The design starts as a 64-residue minibinder set against the S subunit of a bacterial restriction endonuclease. Its structures and every change in its binding are computed predictions, with no measurement to confirm them.

Target: MRSEWTKKKLSDIADFNPRETIKKGTIAKKIPMDVLRPFYRDISYYVEECFSGGTKFRNGDTIMARITPCLENGKTAQVSILNDGEVGFGSTEYIVFRAKEGITNKDYLYYLVCSPEVRELAIKSMVGSSGRQRVQTDVVKNLEIDVPPLVDQEKIGSFLKSFDDKIALNDRINKNLAA

Starting binder: MSKDKDKDVTMSQEMYQDDDGKTMVVVTLKKGDKSFEKDVDIDNLEEAFKLKDEIIKKYFEMSQ

Here is the predicted structure of the unmutated complex.
Amino acid sequence: MRSEWTKKKLSDIADFNPRETIKKGTIAKKIPMDVLRPFYRDISYYVEECFSGGTKFRNGDTIMARITPCLENGKTAQVSILNDGEVGFGSTEYIVFRAKEGITNKDYLYYLVCSPEVRELAIKSMVGSSGRQRVQTDVVKNLEIDVPPLVDQEKIGSFLKSFDDKIALNDRINKNLAA
Amino acid sequence: MSKDKDKDVTMSQEMYQDDDGKTMVVVTLKKGDKSFEKDVDIDNLEEAFKLKDEIIKKYFEMSQ
Repeated sequence: MRSEWTKKKLSDIADFNPRETIKKGTIAKKIPMDVLRPFYRDISYYVEECFSGGTKFRNGDTIMARITPCLENGKTAQVSILNDGEVGFGSTEYIVFRAKEGITNKDYLYYLVCSPEVRELAIKSMVGSSGRQRVQTDVVKNLEIDVPPLVDQEKIGSFLKSFDDKIALNDRINKNLAA
Repeated sequence: MSKDKDKDVTMSQEMYQDDDGKTMVVVTLKKGDKSFEKDVDIDNLEEAFKLKDEIIKKYFEMSQ
């Protein structure tokens, strides 16, 4: 283990399914599972409907499908489509990861969740009948990982984000030109 | 300065246009003697997502 890296549980560096409130009867932004694109960071659109339940999240949060085959198909995204300070909601089959302030960079966390160590563990943890298997969230919470200092998290997070930003820019251009 | 390369993965990416006018992105990761370098036509979304996955896997592998 490198001297500047520390071994921590994933739940020590991220809040899982953090508590949020949407007033009942409020029209809020919903991100349904079928909106998430395989292996893509960005969320293409939302729908507006009255809040009636589901997981809640804010911009910067990572949302990961916990159910087969959505997880295996790479339905893991970082929320960026909400208004500033807004709480959105979505499928009960999301696990929401929120970076802890001062400990974890939010962009780094998204890429950590996408990494083989987290992703393969989540997939291996699945239980249930064939075709209805779900991640055991406590297994993911208790995963021990080596965590770099925040400054290094910011370096890799910015690097990978810049690559995803190039994909996002080109994807938007291609959709506008598609005939 | 040499100690930093033994601890950290150094990372860079550059864009260029090839002879066919394709926008290419080259990604380079290095740690000590280990290296990874690969380019992709960034307009080819399937290949770009594949490279994204390779970069993530390689970074975390090299960081171990």

The binder lays its strands and a helix against a largely helical surface. Its strand residues M11, Q13, V25 and V27 face the stretch around the target's F159 and F163, while its helix runs from the target's I167 past Y111 to W5.

Suppose M15E were introduced into the binder's first strand, where methionine rests against the target's K166. What would happen? Probably little change in predicted binding. The glutamate forms a salt bridge with K166, but the binder's Q13 loses its hydrogen bonds to that lysine and the F159 backbone. Gain and loss may cancel, and the starting design stays.

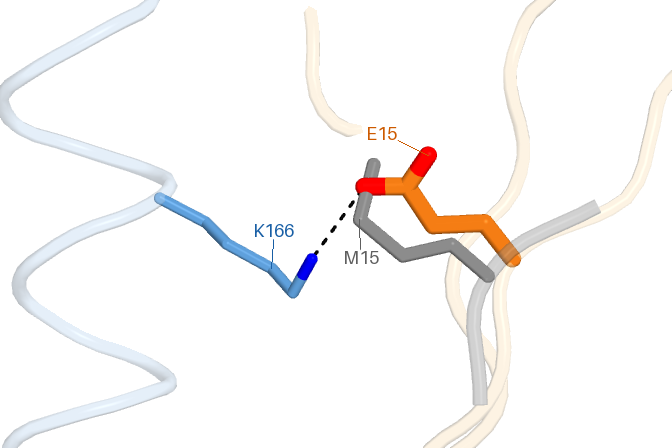
M15E beside the target's K166, with the old side chain gray, the new one orange and target residues blue. Each close-up shows one of several predicted models, with close polar atoms joined by dashes; the text counts only contacts that most of the models share.

Does S12E+F49M improve the fit, given that S12 only grazes the target's F159 and F49, in the binder's helix, lies against Y40 and I167? Yes, predicted binding improves, and both substitutions carry forward. E12 remains marginal, and M49 keeps the same partners. Flexible methionine may settle more easily than a rigid ring, but neither substitution can take the credit alone.

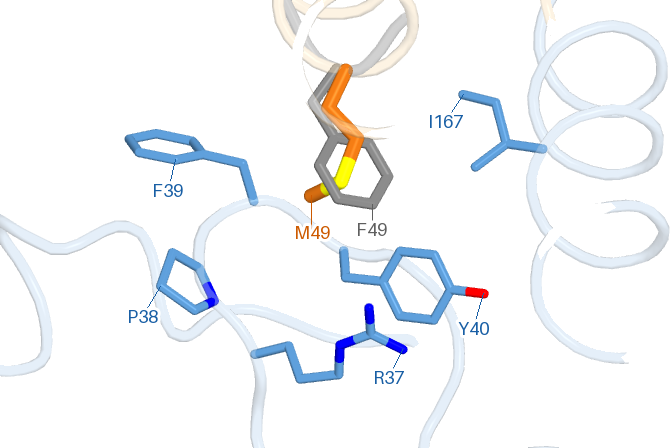
F49M with the target's R37, P38, F39, Y40 and I167.

With V25L, which enlarges a second-strand residue touching the target's F163, is binding tightened or loosened? Greatly loosened, the prediction says. Leucine touches K166 as well as F163, but the binder's V40 loses F163, and its Q13 and L29 lose contacts with F159. The extra bulk probably disturbs the surrounding packing, so valine stays.

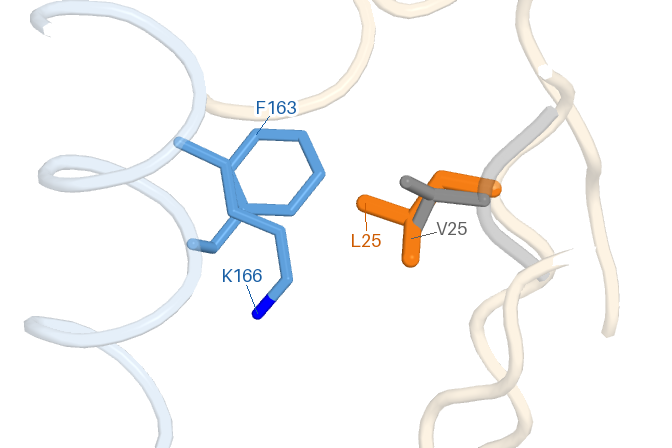
V25L against the target's F163 and K166.

What if D43Q replaced the binder loop aspartate that hydrogen-bonds to the target's N170? Predicted binding would improve, making this the best design so far. Q43 leans against N170 and its backbone hydrogen-bonds to N174, while the binder's L45 regains a contact with D171. Removing a negative charge near that acidic target residue may help the loop settle.

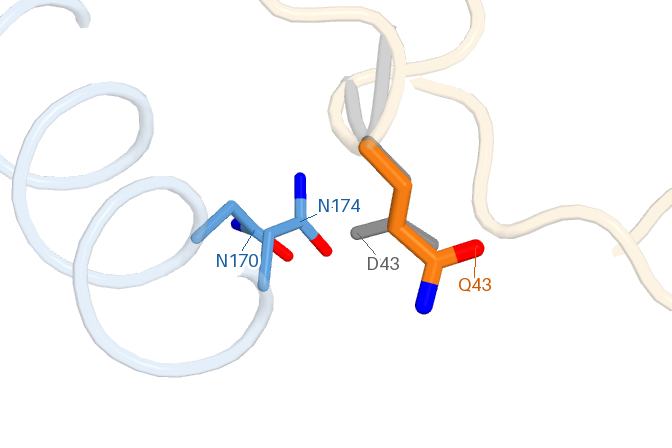
D43Q near the target's N170 and N174.

The binder's D8 only brushes the target's R2, whereas Q13 touches F159 and F163 and hydrogen-bonds to S162, K166 and the F159 backbone. Does D8E+Q13L make a better match? No, predicted binding worsens, and the pair is dropped. E8 makes only glancing contacts, and L13 touches S162 and F163 without hydrogen bonding. Losing glutamine's amide is the likelier cause, though it is not tested alone.

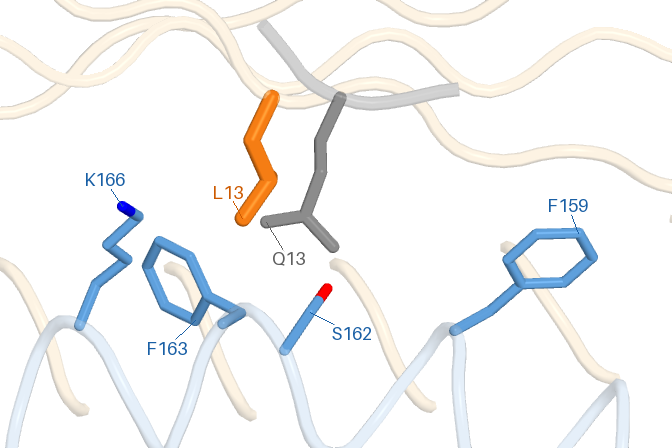
Q13L among the target's F159, S162, F163 and K166.

Does K7E, reversing the charge of a binder loop lysine that hardly reaches the target's R2, tighten or loosen binding? Seemingly neither, in the model. E7 makes a salt bridge with R2, but an exposed pair on flexible loops may gain little over contact with water. K7 stays.

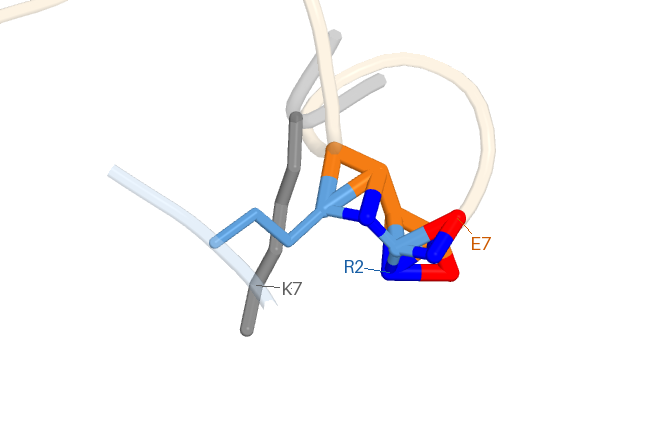
K7E beside the target's R2.

Suppose the binder took D4E+V25F, where D4 has no lasting target contact and V25 now touches F163 and K166. What would follow? Predicted binding would weaken sharply, so neither is kept. E4 remains unengaged, and F25 keeps valine's partners, but the binder's Q13 loses its contact with F163 and its hydrogen bonds to F159 and K166. Together with V25L, this suggests that position 25 has little spare room.

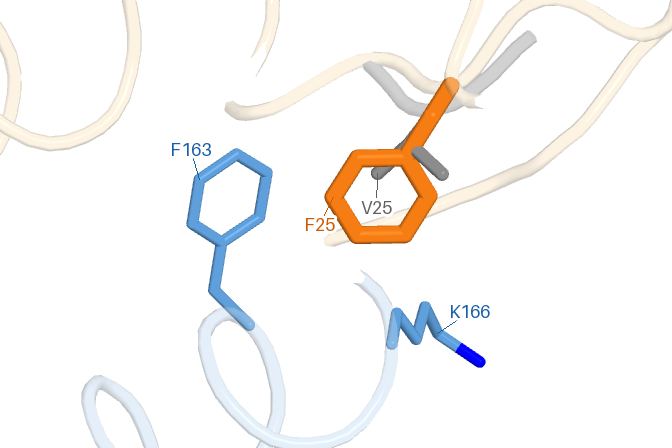
V25F against the target's F163 and K166.

Does S63V, at the end of the binder's helix against the target's W5, improve complementarity? No, predicted binding is about the same. Valine touches the same ring, and a little extra hydrophobic surface may count for little at this edge. Serine remains.

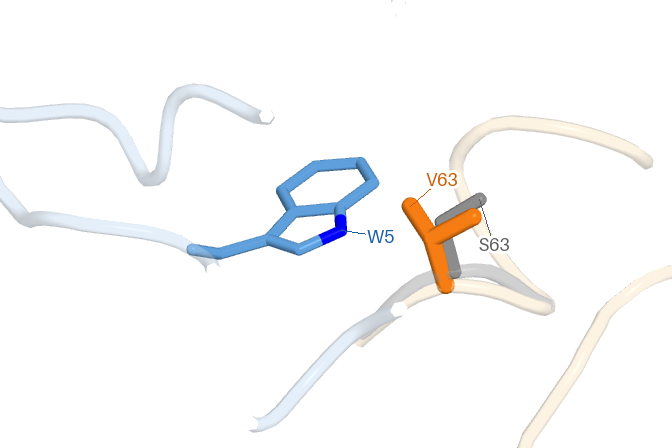
S63V next to the target's W5.

With A48R, which lengthens a small binder helix residue touching the target's I167, is binding tighter or looser? Tighter, by the look of the prediction, and this becomes the best design so far. Arginine lies along F163 and I167 and hydrogen-bonds to the backbone of the target's F39. Its long stem and polar tip seem suited to crossing a hydrophobic patch to reach a loop. The whole binder also shifts, bringing its M11 against K155 and letting its Q13 hydrogen-bond to the F163 backbone, so the gain may be shared.

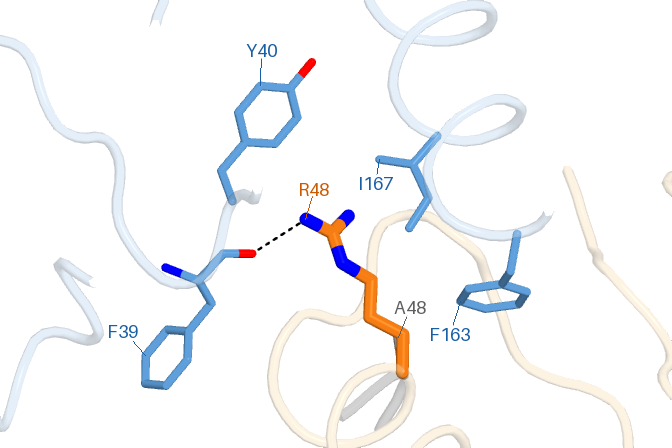
A48R with the target's F39, Y40, F163 and I167, the old binder overlaid on the new pose.

The binder's I42 sits against the target's I167 and N170, and its K52 lies across Y111, L160 and F163 and forms a salt bridge with D164. What would I42F+K52A do? It would likely weaken predicted binding, and it is set aside. F42 adds contacts with F163 and K166, but A52 retains only L160. Losing lysine's packing and charge could be costly, though the new ring may share the blame.

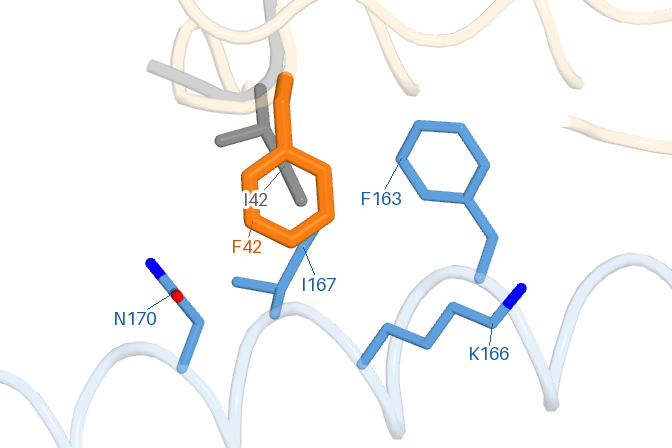
I42F among the target's F163, K166, I167 and N170.

Does M11L suit the spot where the binder's first strand meets the target's K155 and F159? No, predicted binding falls steeply, and methionine stays. Leucine touches both residues too, so the contacts do not explain the drop. Perhaps a slender, unbranched chain fits better here.

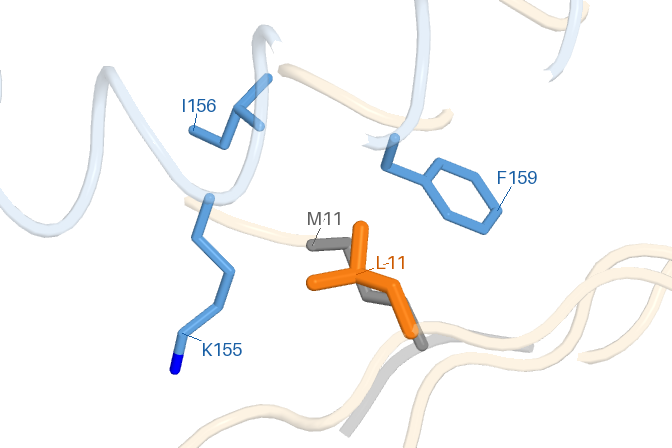
M11L with the target's K155, I156 and F159.

With M49Q, where the binder's methionine now touches the target's F39 and C114, does binding tighten or loosen? Apparently neither, as modelled. Glutamine keeps F39 and loses C114, suggesting that the latter contact matters little. M49 is retained.

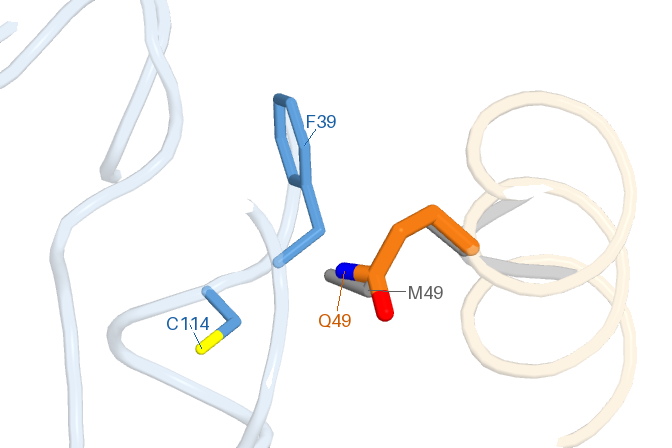
M49Q with the target's F39 and C114.

Suppose M11Y+Y59I were introduced, changing both the methionine against the target's K155 and F159 and a binder helix tyrosine that touches I156 and hydrogen-bonds to D152. How would the design fare? Predicted binding would be much weaker, and both are discarded. Y11 trades K155 for I156, while I59 keeps I156 but loses D152. A poorly fitting ring or the missing hydroxyl could be responsible, or both.

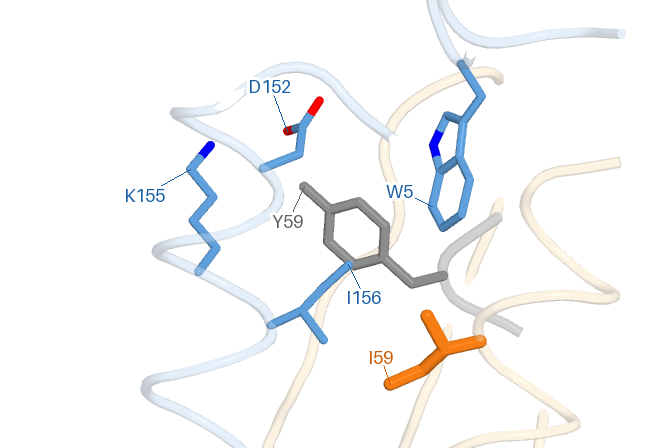
Y59I with the target's W5, D152, K155 and I156.

Does M11L+I42F improve the interface, replacing the binder's methionine at K155 and F159 along with its isoleucine at I167 and N170? No, predicted binding is far worse, and the pair is left behind. L11 keeps the same partners and F42 again spreads onto F163 and K166, while the binder's V40 loses F163. M11L alone causes a large drop, and the ring evidently does not rescue it.

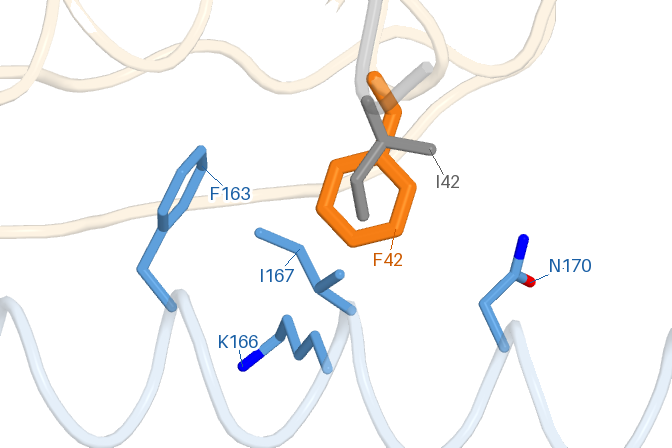
I42F, in the design with M11L, beside the target's F163, K166, I167 and N170.

With I42F+M49Q, altering the binder's contacts with I167 and N170 and with F39 and C114, is binding tightened or loosened? Loosened, by the look of the prediction, so neither carries forward. F42 adds K166 and Q49 gives up C114, while the binder's Q13 and V40 lose contacts with F163. Since M49Q alone changes little, the ring is the likelier culprit, perhaps by crowding its neighbours.

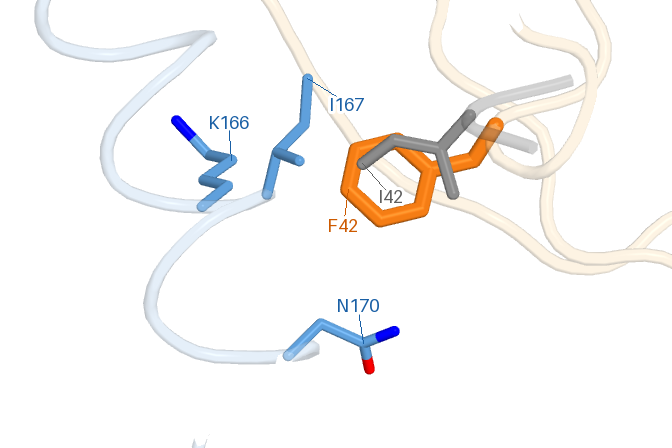
I42F, in the design with M49Q, beside the target's K166, I167 and N170.

What would happen if F60M replaced the binder helix ring resting on the target's W5? Probably very little, according to the prediction. Methionine keeps that contact, and the binder's S63 gains a backbone hydrogen bond with the target's S3. An aromatic ring seems optional here, but F60 stays.

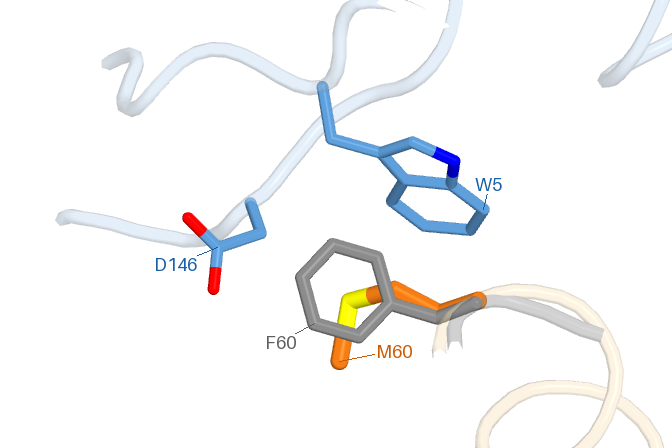
F60M with the target's W5 and D146.

The best design overall carries S12E+D43Q+A48R+F49M. It has a confidently modelled interface and is predicted to bind far better than the start.

Final binder: MSKDKDKDVTMEQEMYQDDDGKTMVVVTLKKGDKSFEKDVDIQNLEERMKLKDEIIKKYFEMSQ

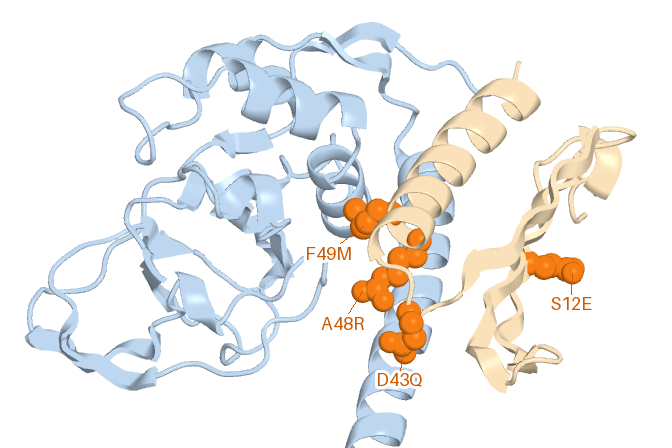
The final complex, with the target pale blue, the binder pale orange and side chains that differ from the start as orange spheres.

The predictions favor a binder that covers the target's F159, L160, F163 and I167 with closely fitted side chains: methionine at binder position 11, small valine at 25 and probably isoleucine at 42. Around these, they favor residues that both pack and make polar bonds, with arginine at 48 reaching the F39 backbone and glutamine at 43 beside N170. The binder's Q13, K52 and Y59 also look worth keeping for their bonds to the target's backbone and K166, to D164 and to D152, respectively, although each is only replaced alongside another substitution.

The predictions disfavor leucine at 11, extra bulk at 25 and probably a ring at 42, even where more target residues are touched. New salt bridges from positions 7 and 15 bring no clear predicted gain, and positions 49, 60 and 63 tolerate the alternatives tried.